Mutating a minibinder against a bacterial ROK family protein

A leucine on the last helix of the target, a bacterial ROK family protein, lay at the heart of this site, with a glutamate and a lysine one turn further along. An 81-residue minibinder laid its β-sheet across that helix.

Target: MKVLTIDIGGTFIKYALINEVMDISNNGKVPTPVTSREDLIETIGKIYDEYKDVDGIAISMPGIIDSENGYCAMGGALKYNDDFYLRHTLYKRCPVPIHIENDAKCAAMAEAAVGSLKDVKDGFVLIFGTMIGGAMIKDHKLHKGKHFSAGEVSYITTSHNGLPTFENVWGNRCGTPYLCRLYADKKNIDVHDVDGIKVFHDINKGDEEAIQCLQQFTKEIAVQLFNIQTILDPEKIAIGGGISVQPVFLEYIKNNLKEMYASCPYDVPQAQVVTCKFFNDANLYGALQCFLLDEKEKALIV

Starting binder: RDRTMTRAKVSYDGRDALLRIFTDRDGRRYVDVVIFDADDQLLAMIQEDGFDGRTPEEIAAEVLANFPEIEERALRLQERR

Backbone model:
Amino acid sequence: MKVLTIDIGGTFIKYALINEVMDISNNGKVPTPVTSREDLIETIGKIYDEYKDVDGIAISMPGIIDSENGYCAMGGALKYNDDFYLRHTLYKRCPVPIHIENDAKCAAMAEAAVGSLKDVKDGFVLIFGTMIGGAMIKDHKLHKGKHFSAGEVSYITTSHNGLPTFENVWGNRCGTPYLCRLYADKKNIDVHDVDGIKVFHDINKGDEEAIQCLQQFTKEIAVQLFNIQTILDPEKIAIGGGISVQPVFLEYIKNNLKEMYASCPYDVPQAQVVTCKFFNDANLYGALQCFLLDEKEKALIV
Amino acid sequence: RDRTMTRAKVSYDGRDALLRIFTDRDGRRYVDVVIFDADDQLLAMIQEDGFDGRTPEEIAAEVLANFPEIEERALRLQERR
């Protein structure tokens, strides 16, 4: 077996070959086309041209994805994929079995198989990046929802006025860019001079203003983890993304959750928050698992 | 020039295995055996050969008849780094 696995990000497409022993080889990275779906198809096609002996193509990508039909209902960061039957068109360029799935759902499949959600029946995965990806595992399987949007937690409103404006959706208040904005505002400096490395360096050195920013940032996250636990009642909530490598990030989230549950007037099930175990290649492994499950669904029972 | 592929599925003791059966341009036949656990999680995979001239049904019957041995070989390969 040799499957071309592709992780389409907003900035880069990462890819590798995965074999039957789960070995990753021929790692590569190319800029994500920003202009058109035709450029995306050709970019993937050029990768495929180097590896024409592959047994299939497994794709992790942004957006709301109907995997059964190979259909992008919404392209997410890649808006040119809105309302587009990507698999059908890509098959004309790359005539092998192709599977597409949402990136957070691919990450959740990897966590369920070999990560921190291994052996849990019901789990939830959150991936902190520019915005936030989410996916639910129910009965050991992806729960996609009627419109394939189950787990799209970026659209949770954070305002009691009920308006889901850009400023009021959780996806704009839970990534590293938001933490950097809180820090820049607190320090009265240009946000373009701030990155996550700087902010966490100052936190770890005991900078009180940086710590206040982390406290506000993680409190907003803890509120939504409390809500996710209340609605979905998972055994574990796994958090991932580049920010999750910072031990203080999880520590502050857990401390905020502890305070919230202590303040709750009811003895309710408490969120059990862990860090995702797979972080570098989770989307590639998850895409492969989604591909193989789809191949099984197409198989004839003998 | 292009190889052909047929998909088959067998079930053993509540576990499914996907068989991706390939025939190359020389008529050689090999199979990827993809084993799932009872909860449809990927458990292990192995490539098996020596099926030249065998139908997909004959391959599926042989995989099913030898399922514990094939599964054990697949798990041992996956434990290798």
């Amino acid at each position: 077996m040799k499957v071309l696995t592709i992780d389409i990000g907003g900035t880069f497409i990462k890819y590798a070959l995965i074999n039957e022993v789960m070995d990753i080889s021929n790692n590569g990275k190319v800029p994500t086309p920003v202009t058109s779906r035709e450029d995306l198809i050709e970019t993937i096609g050029k990768i495929y041209d180097e590896y024409k002996d592959v047994d299939g193509i497994a794709i992790s990508m942004p957006g709301i994805i109907d995997s059964e039909n190979g259909y992008c209902a919404m392209g997410g960061a890649l808006k040119y994929n809105d309302d587009f039957y990507l698999r059908h068109t890509l098959y004309k360029r790359c005539p092998v079995p192709i599977h597409i799935e949402n990136d957070a759902k691919c990450a959740a499949m990897a966590e369920a198989a070999v990560g921190s959600l291994k052996d849990v029946k019901d789990g939830f995965v959150l991936i902190f990046g520019t915005m936030i990806g989410g996916a639910m595992i129910k009965d050991h399987k992806l729960h996609k929802g009627k419109h394939f949007s189950a787990g799209e937690v970026s659209y949770i409103t954070t305002s009691h006025n009920g308006l889901p404006t850009f400023e009021n959706v959780w996806g704009n208040r839970c990534g590293t860019p938001y933490l950097c904005r809180l820090y820049a505002d607190k320090k009265n400096i240009d946000v373009h001079d701030v990155d996550g490395i700087k902010v966490f360096h100052d936190i770890n050195k005991g900078d009180e203003e940086a710590i206040q920013c982390l406290q506000q940032f993680t409190k907003e996250i803890a509120v939504q983890l409390f809500n996710i636990q209340t609605i979905l009642d998972p055994e574990k909530i796994a958090i991932g993304g580049g920010i999750s490598v910072q031990p203080v990030f999880l520590e502050y989230i857990k401390n905020n959750l502890k305070e919230m549950y202590a303040s709750c007037p009811y003895d309710v099930p408490q969120a059990q928050v862990v860090t995702c175990k797979f972080f570098n290649d989770a989307n590639l492994y998850g895409a492969l698992q989604c591909f193989l499950l789809d191949e099984k669904e197409k198989a004839l029972i003998v | 020039r292009d190889r052909t592929m047929t998909r088959a599925k067998v079930s053993y003791d509540g576990r499914d295995a996907l068989l991706r059966i390939f025939t190359d341009r020389d008529g050689r036949r090999y199979v990827d055996v993809v084993i799932f656990d009872a909860d449809d999680q990927l458990l292990a995979m192995i490539q098996e050969d020596g099926f030249d001239g065998r139908t997909p049904e004959e391959i599926a019957a042989e995989v099913l008849a030898n399922f514990p041995e094939i599964e054990e070989r697949a798990l041992r390969l996956q434990e290798r780094r």

Every structure and effect described here was computed, and none was confirmed by experiment.

With Val34→Leu, predicted binding fell far below that of the starting design. The valine, on the binder's third strand, had rested against the central leucine, target Leu292. The mutant could not be placed with confidence, so I could only infer that the spot had no room for a longer side chain.

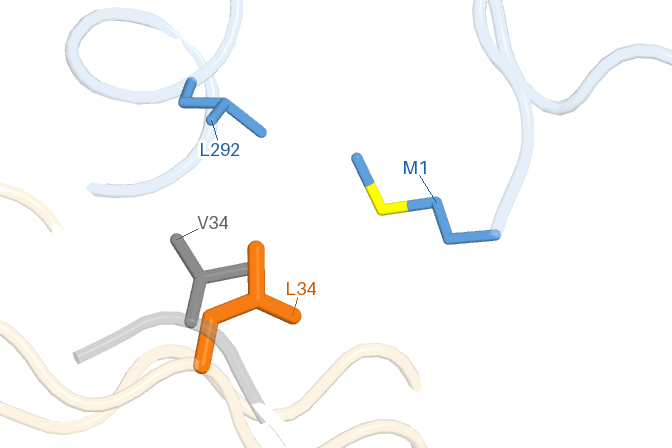
Val34→Leu, with the old side chain in gray, the new one in orange, and target Met1 and Leu292 in blue. Each close-up shows one of several predicted models, with close polar atoms joined by dashes; the text goes by what most predictions agree on, which may be fewer bonds.

A binder carrying Glu57→Tyr was expected to bind far more weakly than the running best. Glu57, on the binder's first helix, had touched Val302 at the target's very end. The design had no reliable pose, which that peripheral contact hardly explained.

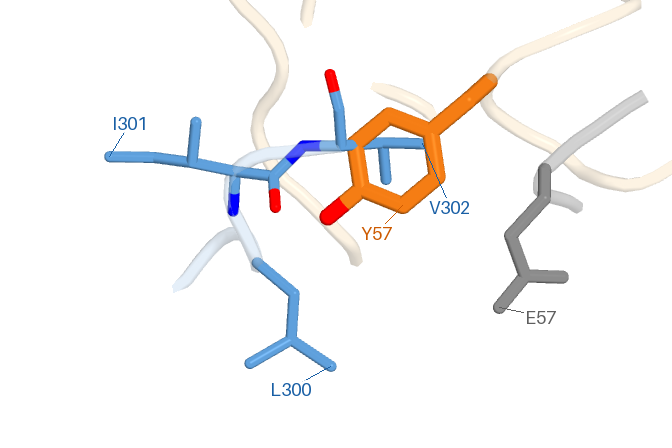
Glu57→Tyr laid onto the earlier pose, beside target Leu300, Ile301 and Val302.

Asp40→Leu was predicted to be strongly affinity-reducing. This binder loop aspartate had formed salt bridges with target Lys141 and Lys296. Leucine still lay against Lys141 but could pair with neither charge, which probably accounted for the loss.

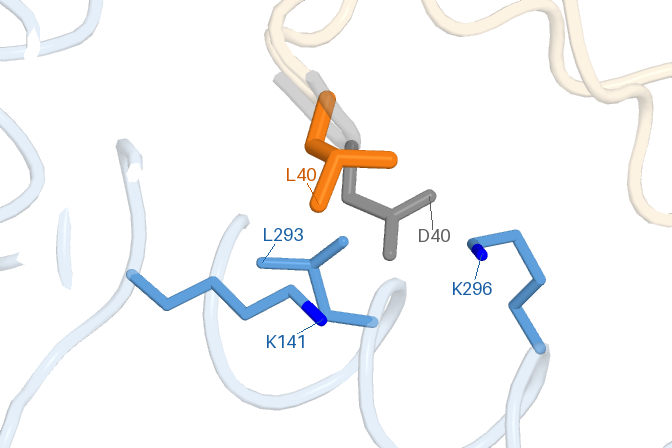
Asp40→Leu with target Lys141, Leu293 and Lys296.

After Phe36→Ile, modelled binding dropped steeply. From the binder's third strand, the ring had covered target Leu292, Leu293 and Lys296. Isoleucine left the docking uncertain, suggesting that a shorter, β-branched hydrophobe could not span the same patch.

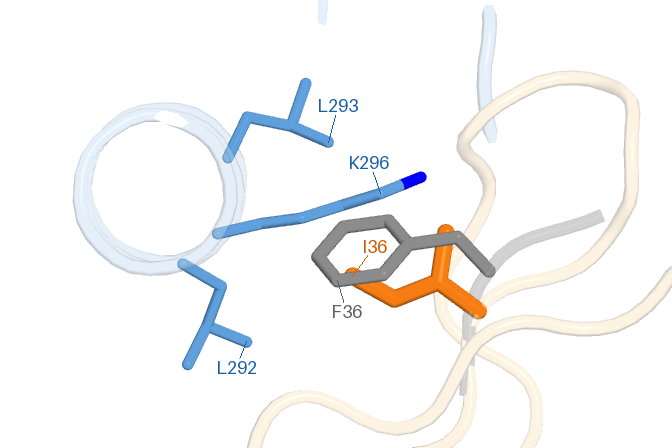
Phe36→Ile with target Leu292, Leu293 and Lys296.

With Phe36→Met in place, the binder was predicted to trail the running best by a wide margin. Methionine reached target Leu292 and Leu293 but not Lys296, and binder Met45 came off Leu292. The position seemed to need the breadth of a ring as well as hydrophobicity.

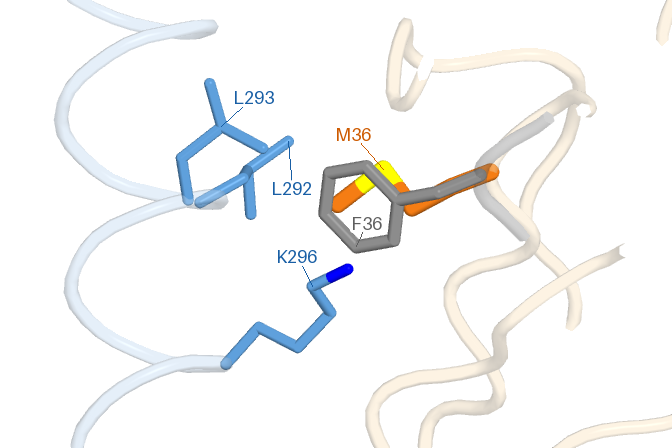
Phe36→Met beside target Leu292, Leu293 and Lys296.

Arg7→His registered as a large loss of computed affinity. On the binder's first strand, arginine had lain along target Glu295, Lys298 and Ala299, forming a salt bridge with the glutamate, while its backbone paired with target Leu300. No dependable pose emerged for histidine, which was probably too short and too rarely charged to keep the bridge.

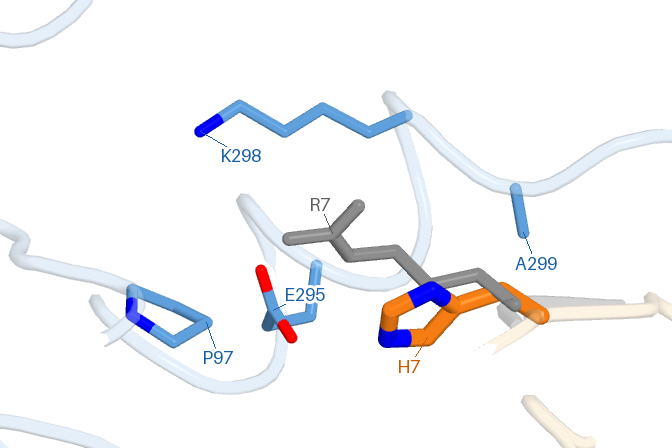
Arg7→His laid onto the earlier pose, with target Glu295, Lys298 and Ala299.

In the model, Arg20→Glu sent binding sharply downward. This arginine on the binder's second strand had hydrogen-bonded to the backbone of target Asp55, leaned on Phe291 and paired with Glu295. Glutamate touched only target Met1, and binder Arg3 lost its hydrogen bond to target Asp53. A negative charge between the target's acidic residues was presumably repelled.

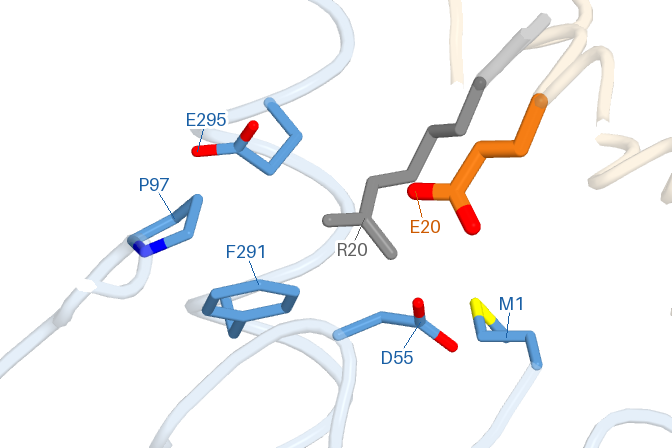
Arg20→Glu among target Met1, Asp55, Phe291 and Glu295.

The design containing Asp16→Pro was expected to fall far short of the running best. Asp16, on the binder's second strand, had made a salt bridge to target Lys296. Proline removed both the charge and a backbone amide hydrogen, so it may also have disturbed the sheet, but the pose was too uncertain to tell.

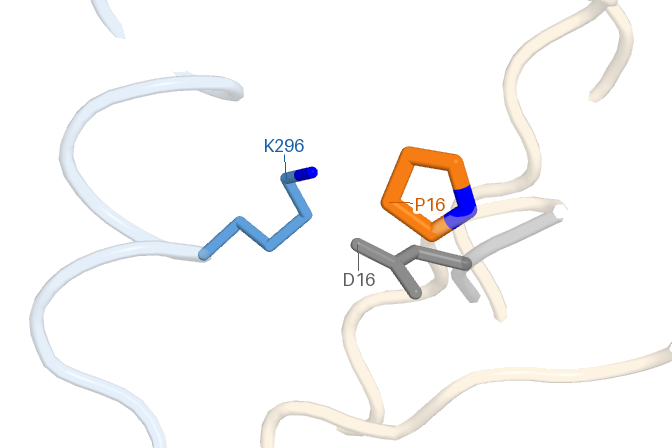
Asp16→Pro laid onto the earlier pose, next to target Lys296.

For Leu18→Met, the prediction was much lower affinity. From the binder's second strand, both side chains lay against target Glu295 and Lys296, so the local contacts explained little. Farther away, binder Arg3 and Asp32 lost hydrogen bonds to the target backbone and binder Met45 left target Met22, hinting at a shift in how the sheet sat.

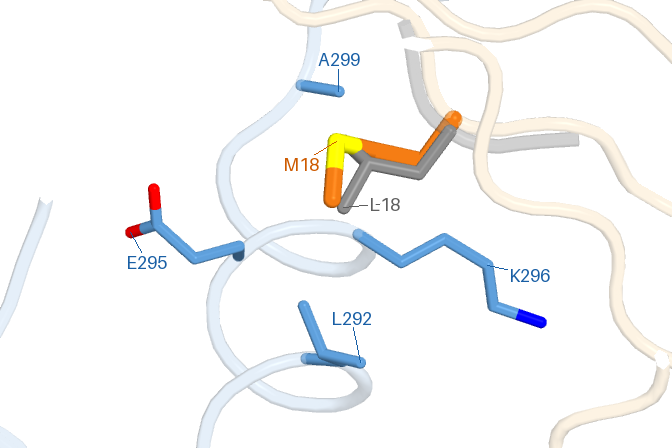
Leu18→Met with target Leu292, Glu295, Lys296 and Ala299.

Computed binding went down with Ala8→Trp. The alanine, on the binder's first strand, had only grazed the target's tail. Tryptophan settled against Leu300 and Val302 there, but binder Arg7 parted from target Lys298 and binder Met45 from target Leu292. The added packing at the edge apparently did not repay those losses.

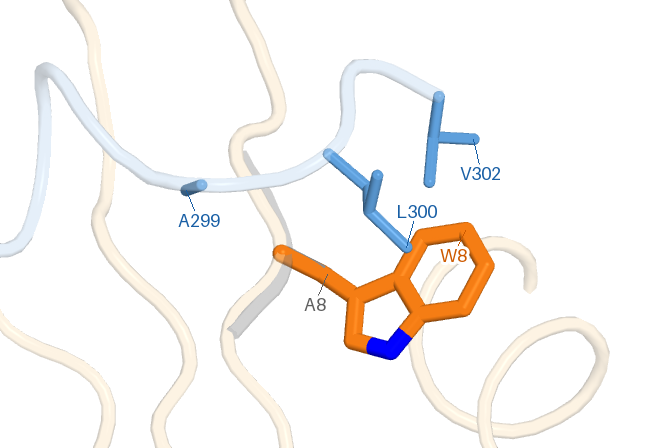
Ala8→Trp beside target Ala299, Leu300 and Val302.

With Leu42→Ile, the binder was predicted to outbind the running best. This binder loop residue kept its contacts with target Gln289 and Leu292 and gave up Met22. Elsewhere, binder Arg20 gained a salt bridge to target Asp55 and binder Gln47 reached target Glu20, although binder Met45 lost Leu292. Moving the branch nearer the backbone may have let the sheet settle more favorably. The mutation was carried forward.

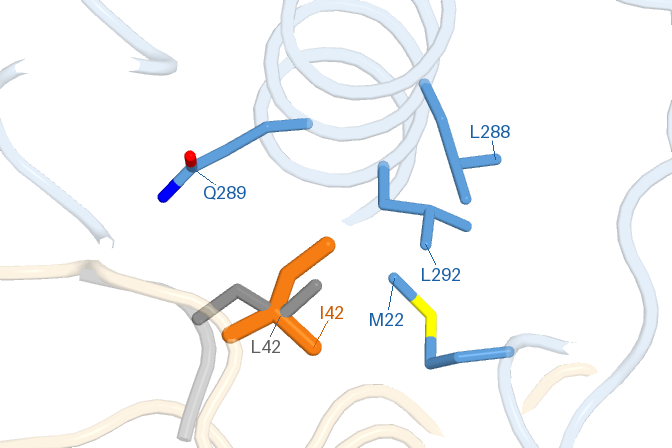
Leu42→Ile with target Met22, Leu288, Gln289 and Leu292.

Arg20→Phe was modelled as affinity-reducing relative to the new running best. The ring found target Met1, Leu292 and Glu295, but gave up arginine's salt bridges to Asp55 and Glu295 and its hydrogen bond to the Asp55 backbone. Taken with the glutamate result, this suggested that the acidic patch favored a positive partner.

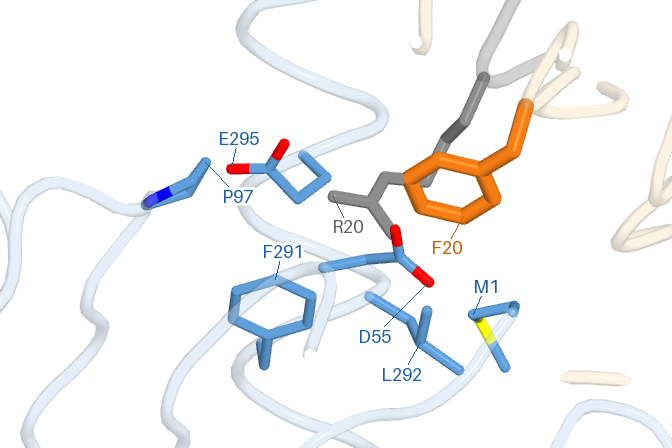
Arg20→Phe among target Met1, Asp55, Phe291, Leu292 and Glu295.

Predicted binding declined heavily after Phe36→Asp. The binder's ring over target Leu292, Leu293 and Lys296 gave way to a small carboxylate, and no trustworthy pose remained. Any attraction to the lysine was probably outweighed by uncovering the leucines and setting a charge against them.

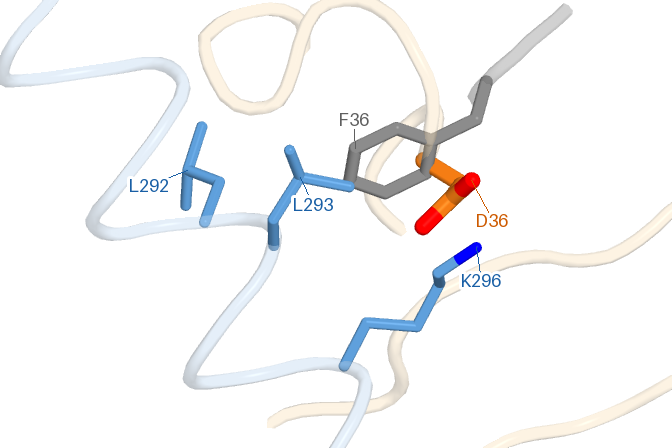
Phe36→Asp laid onto the earlier pose, with target Leu292, Leu293 and Lys296.

Once Ile42→Thr was included, the binder was expected to do far worse than the running best. Threonine hydrogen-bonded to target Gln289 but lost isoleucine's packing against Gln289 and Leu292. The backbone pairing of binder Arg7 with target Leu300 also went, as did the contact of binder Gln47 with target Glu20. Nonpolar packing seemed to be worth more here than a hydrogen bond.

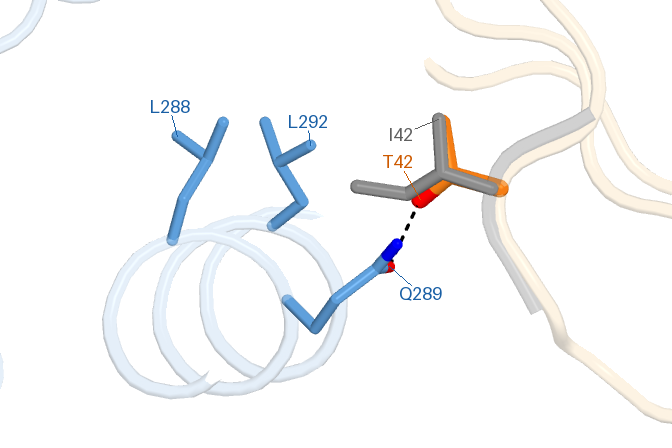
Ile42→Thr with target Leu288, Gln289 and Leu292.

Gln41→Phe came out as affinity-enhancing in the prediction. In the running best, this binder loop glutamine had only brushed target Met109, Ala112, Ala113, His140 and Gln289. Phenylalanine packed against both alanines and the histidine, plausibly because the small alanines left a nonpolar hollow that a flat ring could fill. The backbone of binder Ile42 also gained a hydrogen bond to target Gln289, and binder Arg3 came to rest on target Asp53. The mutation was kept.

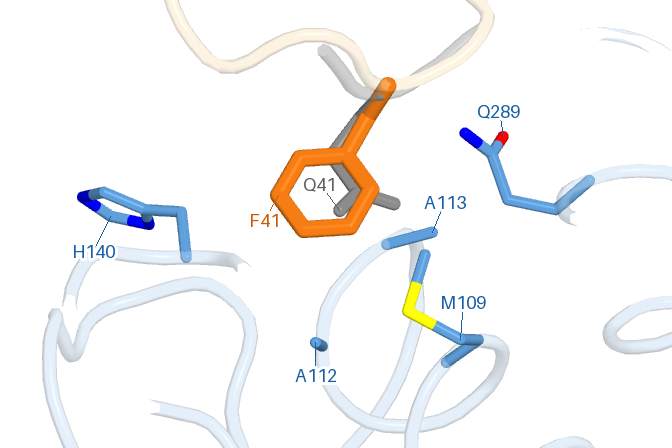
Gln41→Phe with target Met109, Ala112, Ala113, His140 and Gln289.

The best design overall was Gln41→Phe + Leu42→Ile, which had a confidently modelled interface and was predicted to bind far better than the start.

Final binder: RDRTMTRAKVSYDGRDALLRIFTDRDGRRYVDVVIFDADDFILAMIQEDGFDGRTPEEIAAEVLANFPEIEERALRLQERR

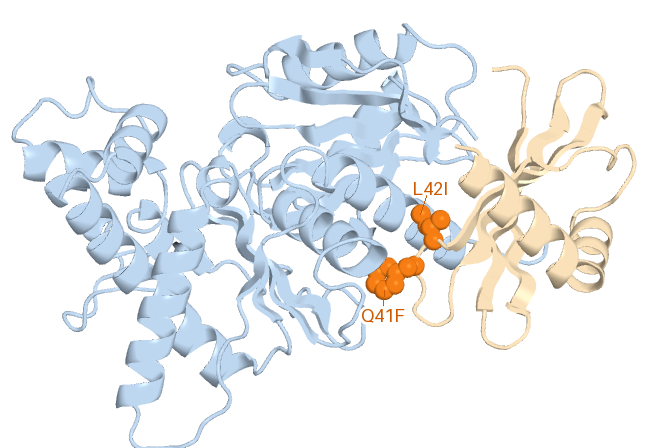
The final complex, with the target in pale blue, the binder in pale orange, and the side chains of Gln41→Phe + Leu42→Ile as orange spheres.

The predictions favored a closely fitted hydrophobic cover over target Leu292 and Leu293: a compact valine at binder position 34, an aromatic ring at 36 and isoleucine at 42. Another ring at 41 extended the cover to target Ala112, Ala113 and His140. Around it they favored complementary charge, with binder arginines at 7 and 20 facing target Glu295, the latter also reaching Asp55, and binder aspartates at 16 and 40 facing target Lys296.

They disfavored removing or reversing those charges, putting polar side chains at binder positions 36 or 42, and placing proline in the second strand. Binder Ala8, Leu18 and Glu57 also did better than the bulkier or longer replacement tried at each. The predicted gains came from hydrophobic fit in the binder's loop at 41 and 42, with the sheet left as it was.